Editing an antibody Fv against A-type ATP synthase subunit F

The target is archaeal A-type ATP synthase subunit F: MAGMEIVAIGDRDTVIGFKLAGVSSAFEVDDPESAKRILKDVFQMQNVGVVIITEKLADQIRAFIERLTESADLPILIEVPDKTGPKGGPDPIQALIKKAVGIEIKI

The starting Fv, numbered sequentially along each chain, is: VH: EVQLQQFGAELVKPGASVKISCKASGYTFALDTIDWVKQSHGKSLEWIGDIFPLDGFKVYNQKFKGKATLTVDKSSSTAYMELRSLTSEDTAIYYCARRENNLLYHWGQGTSVTVSS VL: DIVMTQSPSSLSVSAGEKVTMSCKSSQSSSNSDFLANFLAWYQQKPGQPPKLLISGASNRASGVPDRFTGSGSGTDFTLTISSVQAEDLAVYYCQNAFGDSKTFGAGTKLELK

The predicted pose of the binder on its target:
Amino acid sequence: MAGMEIVAIGDRDTVIGFKLAGVSSAFEVDDPESAKRILKDVFQMQNVGVVIITEKLADQIRAFIERLTESADLPILIEVPDKTGPKGGPDPIQALIKKAVGIEIKI
Amino acid sequence: EVQLQQFGAELVKPGASVKISCKASGYTFALDTIDWVKQSHGKSLEWIGDIFPLDGFKVYNQKFKGKATLTVDKSSSTAYMELRSLTSEDTAIYYCARRENNLLYHWGQGTSVTVSS
Amino acid sequence: DIVMTQSPSSLSVSAGEKVTMSCKSSQSSSNSDFLANFLAWYQQKPGQPPKLLISGASNRASGVPDRFTGSGSGTDFTLTISSVQAEDLAVYYCQNAFGDSKTFGAGTKLELK
Repeated sequence: MAGMEIVAIGDRDTVIGFKLAGVSSAFEVDDPESAKRILKDVFQMQNVGVVIITEKLADQIRAFIERLTESADLPILIEVPDKTGPKGGPDPIQALIKKAVGIEIKI
Repeated sequence: EVQLQQFGAELVKPGASVKISCKASGYTFALDTIDWVKQSHGKSLEWIGDIFPLDGFKVYNQKFKGKATLTVDKSSSTAYMELRSLTSEDTAIYYCARRENNLLYHWGQGTSVTVSS
Repeated sequence: DIVMTQSPSSLSVSAGEKVTMSCKSSQSSSNSDFLANFLAWYQQKPGQPPKLLISGASNRASGVPDRFTGSGSGTDFTLTISSVQAEDLAVYYCQNAFGDSKTFGAGTKLELK
């Protein structure tokens, strides 16, 4: 019940935002090959419940993601925008994180 | 039950290439990564790279890019590593290992590659 | 690249003694608690391939005797053998098994007097 980890993978701004929101396992990645390497390692872990990845990275490795998620019930992979513009709000990155965590909880 | 079969020795000339094999049995070959590890005599282990047989996705240690090429043949459950442009620095034992839960639980017996001048 | 530093390079002890060896990662601390899940210890006896002893810094692999204990967190890890046996003569390697470096330490050689 307790102890499921959340792992985030994305650009610098996304990683900083997830770390500030309390996601301790966040990796800055700017290329699809590095994203594949991390995803492969993470999907073999027993204690990861959710993987959050930016849409930009996910689009570049769509077939790889489909193969990984086809063979496993966990972790659940959630895609988020890799940037949220600072529009009117003081914490756009925090809003993105709450959306991602909220999606995981509802599932 | 899980077995990784490697053949014991290769003697090769400098400048040549060698391709060594790792035949797997006792598990679903396509679903687990195969890692390759170098050990020179009296020295530590060096990770060369790995390959995910399902789609052939490879990760190389930067030191071995251009030296090693990893491939698989899923129909025979066999992983291969080719080493090119061999020098005396490539003289070593080369292990394959099956990664399970991110750890190297099962190792082959190693192939000894000797590069002689 | 991540460097795994093991110390000491060798140990010479009598059977029945307690030994402790160290492994320190150069990994940044920002993800170090997560990355401890990828810290492994291997035993290599003469003429044999390495054998997994410890996963996730502290979890004994199947069939590994209780005298082997892994501990540590962050960047500092320890392998302890509570009562050394003759069959424990080997080199012990730690490894960071995450990412594209997957670096092994240089090893600690255990010898019996």

None of these designs has been made or assayed, so every structure and binding outcome is computed rather than measured.

The first design, VL F34I, gives a loss in predicted affinity. In the parent, this CDR-L1 phenylalanine lies against target Val7, Ser25, Phe27 and Met45, a largely nonpolar patch. With isoleucine the complex cannot be modelled reliably, so we can only infer that a smaller, branched side chain covers the patch less well.

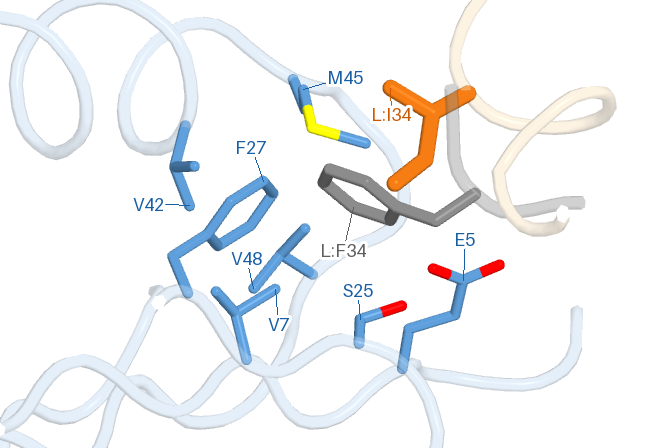
VL F34I, with the old side chain in gray, the new one in orange and target residues, including Val7, Phe27 and Met45, in blue. The close-ups each come from a single predicted structure, whose polar contacts are dashed; the text goes by what most predictions agree on, which may be fewer bonds.

Next comes VH F57Y, and predicted affinity is maintained. In CDR-H2, Phe57 touches target Lys36, Arg37 and Phe64. Tyrosine keeps Lys36 and Phe64, trades Arg37 for Lys40 and forms a hydrogen bond to target Glu33. A new hydrogen bond need not pay, since its partners must give up bonds to water. The parent stays.

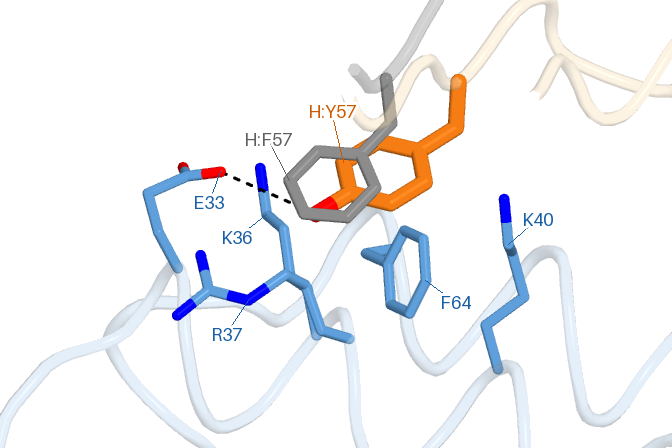
VH F57Y with target Glu33, Lys36, Arg37, Lys40 and Phe64.

With VH D50E and V59F, both in CDR-H2, the modelled complex seems more tightly bound. Val59 touches only target Arg37, whereas phenylalanine also reaches Lys36, Lys40 and Phe64. Lysine and arginine have long nonpolar stems that suit a ring. Position 50 loses its salt bridge to Lys40 and sits near the like charge of target Asp41, while VH Thr33 gains a hydrogen bond to Lys40. The broader packing plausibly outweighs the repulsion, but neither edit is tried alone. Both are carried forward.

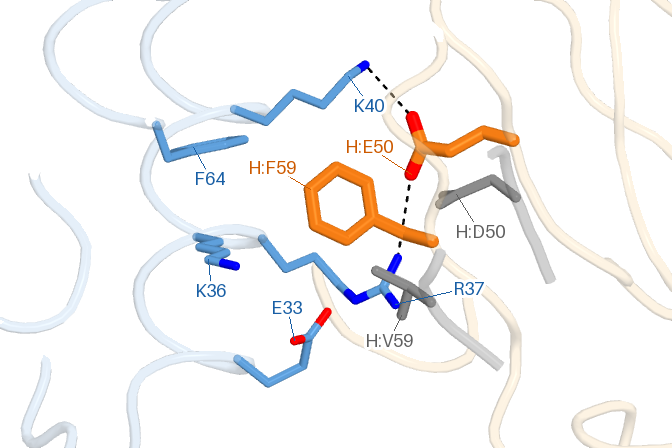
VH D50E and V59F with target Lys36, Arg37, Lys40 and Phe64.

VL F34V with F38I is predicted to make the binder less potent than the parent. Valine retains only target Ser25 from the patch under Phe34. Phe38, also in CDR-L1, rests against target Asp41 and Met45, but isoleucine makes no lasting contact. The binder shifts on the target. Losing the rings probably leaves the surface poorly covered, though we cannot divide the cost between them.

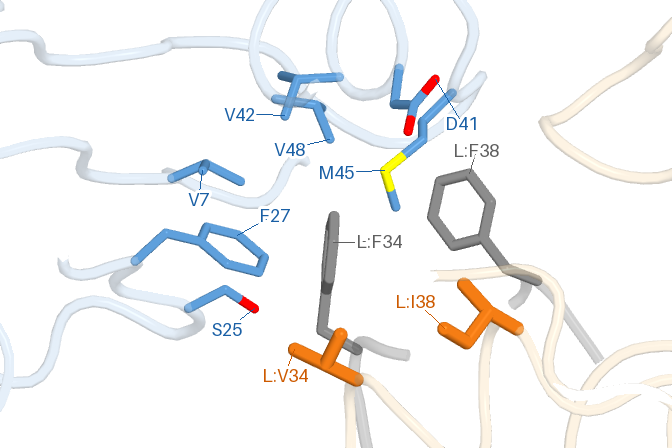
VL F34V and F38I with target Val7, Ser25, Phe27, Asp41 and Met45.

The design VH R99H lowers predicted affinity. From CDR-H3, Arg99 forms a salt bridge with target Asp41 and a hydrogen bond to Gln44. Histidine, shorter and mostly uncharged, only grazes target Lys40 and Gln44. The site appears to need arginine's reach and positive charge.

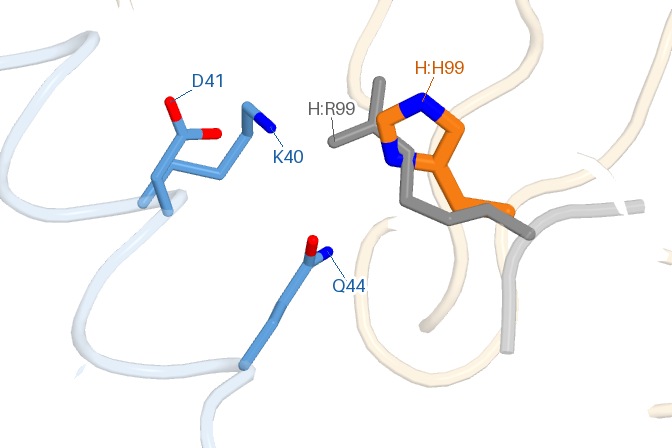
VH R99H with target Lys40, Asp41 and Gln44.

For VL L35V, computed affinity worsens. Leu35 in CDR-L1 leans on target Phe27, and valine, one carbon shorter, does not stay in contact. Hydrogen bonds from VH to target Gln44 and Gln46 also disappear, suggesting that this small contact helps seat the whole Fv.

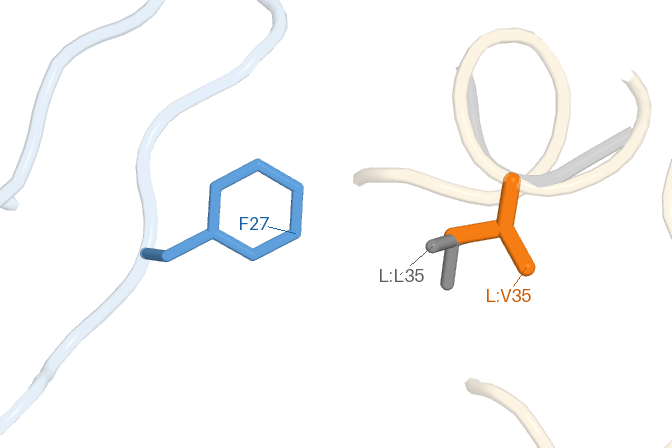
VL L35V with target Phe27.

With VL D100W, the modelled complex seems about as tightly bound as before. Asp100 in CDR-L3 forms a salt bridge with target Arg37. Tryptophan gives up the charge pairing but lies against Arg37 and target Ser34. Packing may simply compensate for the lost bridge, and the edit is not kept.

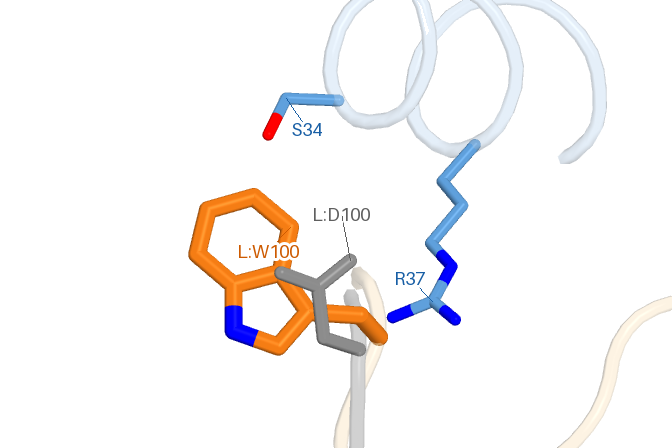
VL D100W with target Ser34 and Arg37.

VH F52D is expected to make the binder more potent than the parent. Phe52 in CDR-H2 merely rests against target Lys40, while aspartate keeps the contact and adds a salt bridge. Nearby, VH Asp55 also pairs with Lys40 and gains a backbone hydrogen bond with target Arg67, although VH Thr33 loses its bond to Lys40. An acid seems to suit this basic surface better than a ring does here. This design becomes the parent.

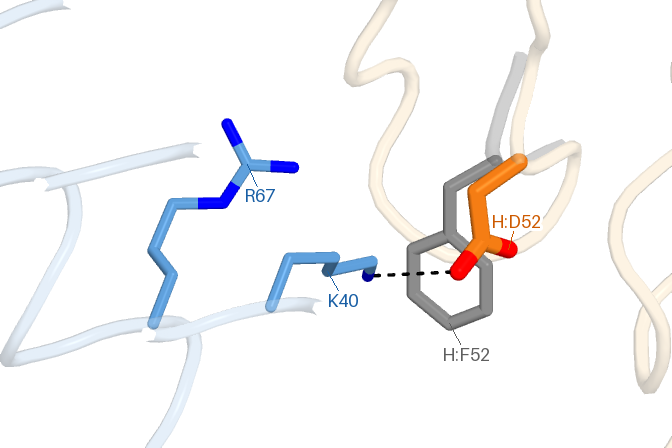
VH F52D with target Lys40 and Arg67.

The pair VL S30F and F38S brings a large loss in predicted affinity. Ser30 in CDR-L1 forms a hydrogen bond to target Lys19, which phenylalanine abandons for contact with target Phe27. Serine at 38 loses target Asp41 and hardly reaches Met45. The added ring evidently does not make up for what is removed, but either edit could carry most of the cost.

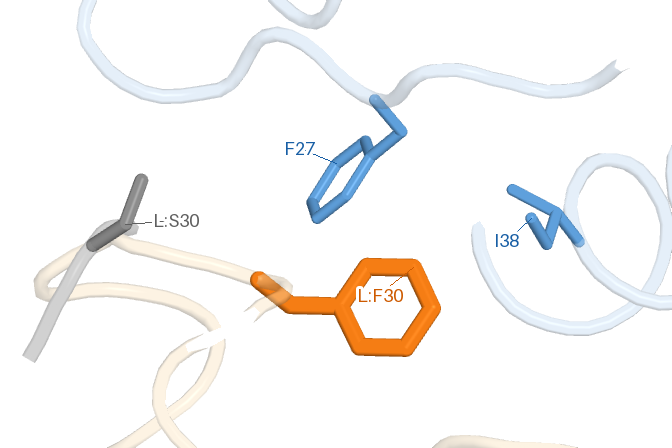
VL S30F with target Phe27 and Ile38, the old binder laid onto the new pose.

Now take VL S30T with N31S, where predicted affinity worsens sharply. Threonine has a hydroxyl too, yet it touches target Phe27 instead of bonding to Lys19. Asn31 bonds to the backbone of target Ala26 and contacts Phe27, whereas serine touches only Ser24. Hydrogen bonds demand precise geometry, which may be why two mild substitutions together cost so much.

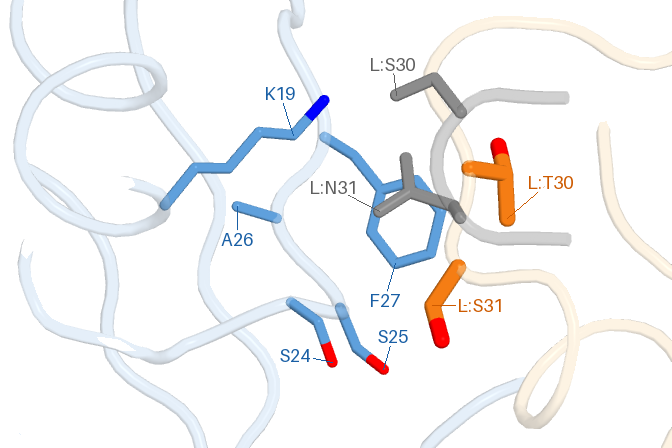
VL S30T and N31S with target Lys19, Ser24, Ala26 and Phe27.

With VL L35N, the modelled complex seems far more loosely bound. Asparagine is close to leucine in size but polar, and it loses the contact with target Phe27. Across the interface, VH Asp55 swaps its salt bridge from target Lys40 to Arg67. Taken with the valine result, this suggests that position 35 needs both length and nonpolar character.

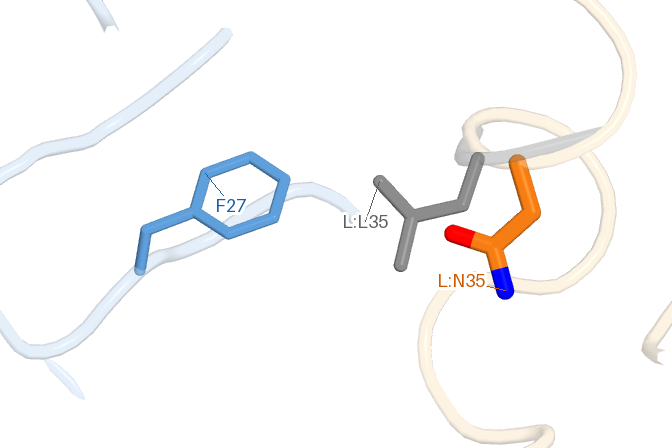
VL L35N with target Phe27.

VH N102T with VL F34T is predicted to leave the binder much less potent. In the parent, Asn102 of CDR-H3 bonds to the backbone of target Asp41 and touches Gln44, while Phe34 covers the nonpolar patch. The new complex is too uncertain for its contacts to be read, and the result says nothing separate about Asn102.

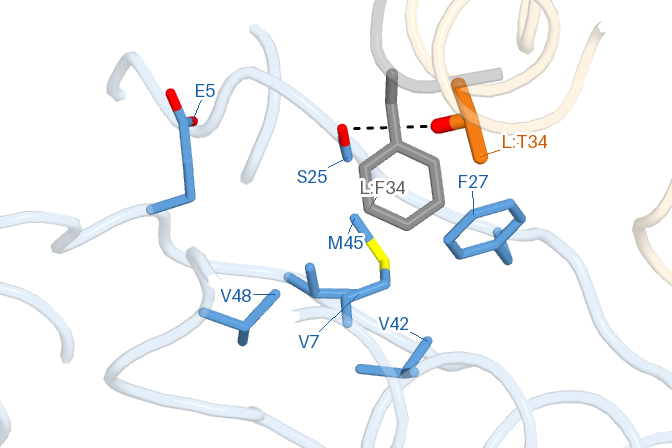
VL F34T with target Val7, Ser25, Phe27 and Met45.

VL F34L gives a large drop in predicted affinity. Leucine keeps target Phe27 and Met45 but misses Val7 and Ser25, and several VH contacts with target Lys40 and Arg67 go too. As a single edit it is informative: being hydrophobic is apparently not enough, and the breadth of the flat ring seems to matter.

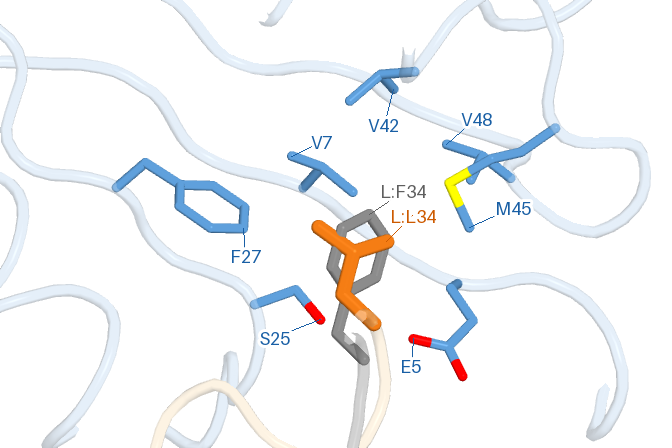
VL F34L with target Val7, Ser25, Phe27 and Met45.

For VH F59E with VL F34I, computed affinity is much worse. The pair removes the ring spanning target Lys36, Arg37, Lys40 and Phe64, along with the ring on the Val7 patch. Glutamate might seem suited to basic neighbors, but no dependable structure emerges to show any pairing. Since F34I is unfavorable alone in the first design, the share of F59E is unknown.

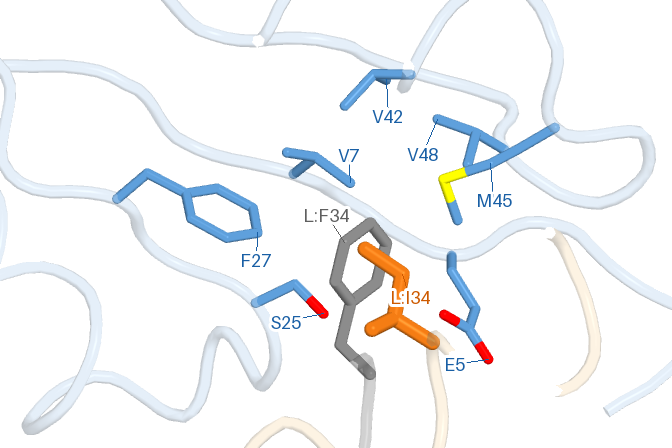
VL F34I with target Val7, Ser25, Phe27 and Met45.

With VH F57V, the modelled complex seems more tightly bound. In this parent, Phe57 touches target Phe64 and Arg67, and valine keeps only Phe64. Around it, VH Asp55 loses its bridge to target Lys40 but settles against Arg67, VH Glu50 escapes the repulsion of target Asp41, and VL Phe34 gains target Val42. The contacts of valine itself do not explain the gain. Perhaps, with Phe59 already present, a smaller neighbor lets the loop settle better. The edit is carried forward.

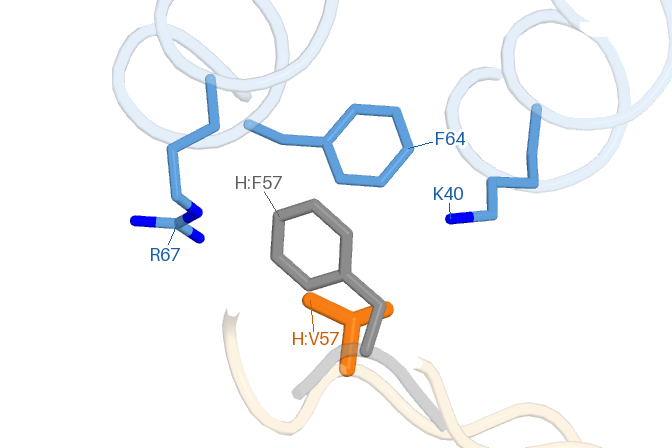
VH F57V with target Lys40, Phe64 and Arg67.

VH A30P with L54G is predicted to leave the binder about as potent as the parent. Neither position, in CDR-H1 and CDR-H2 respectively, holds a lasting contact with the target before or after, which fits the outcome. VH Arg99 does lose its contacts with target Asp41 and Gln44, and the structures do not explain why that costs so little. The parent stays.

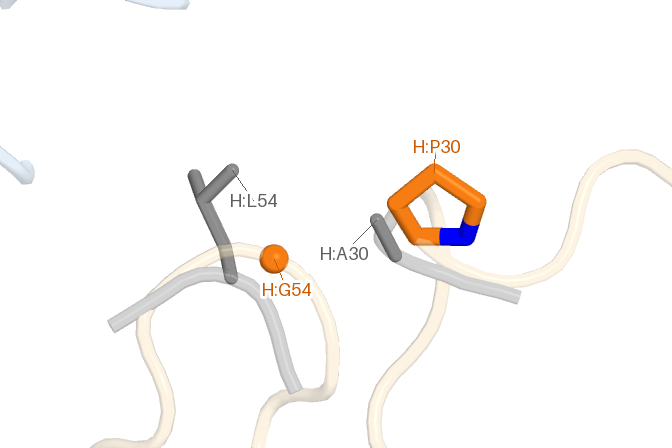
VH A30P and L54G, with no target residue close enough to be drawn.

The best design overall carries VH D50E, F52D, F57V and V59F, all in CDR-H2, with VL unchanged. Its interface is modelled with confidence, and it is predicted to bind far better than the starting Fv.

Its sequence is: VH: EVQLQQFGAELVKPGASVKISCKASGYTFALDTIDWVKQSHGKSLEWIGEIDPLDGVKFYNQKFKGKATLTVDKSSSTAYMELRSLTSEDTAIYYCARRENNLLYHWGQGTSVTVSS VL: DIVMTQSPSSLSVSAGEKVTMSCKSSQSSSNSDFLANFLAWYQQKPGQPPKLLISGASNRASGVPDRFTGSGSGTDFTLTISSVQAEDLAVYYCQNAFGDSKTFGAGTKLELK

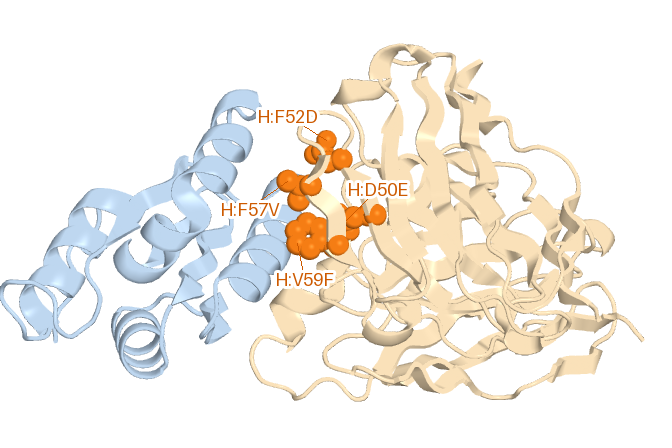
The final complex, with the target in pale blue, the binder in pale orange and side chains that differ from the start as orange spheres.

On the target's nonpolar patch, around Val7, Phe27, Val42 and Met45, the predictions favor a broad ring at VL 34 and a long nonpolar side chain at VL 35. They also favor keeping VL Phe38 against Met45, and VL Ser30 and Asn31 for hydrogen bonds to target Lys19 and Ala26, although these are edited only in pairs. Target Asp41 is best met by the long, positive VH Arg99. VH Asn102 and VL Phe98, Gly99 and Lys102 also engage it, but their separate worth is untested.

On the target's basic helical face, the predictions favor acids alongside a well-placed ring. In the best design, VH Glu50, Asp52 and Asp55 pair with target Arg37, Lys40 and Arg67 respectively, VH Phe59 lies across the lysine and arginine stems and Phe64, and a small nonpolar residue suffices at VH 57. VL 100, VH 30 and VH 54 appear tolerant of the edits tried. What the predictions disfavor is shrinking the hydrophobic side chains of CDR-L1 or making them polar, disturbing that loop's hydrogen bonds, and giving up the charge and reach of VH Arg99.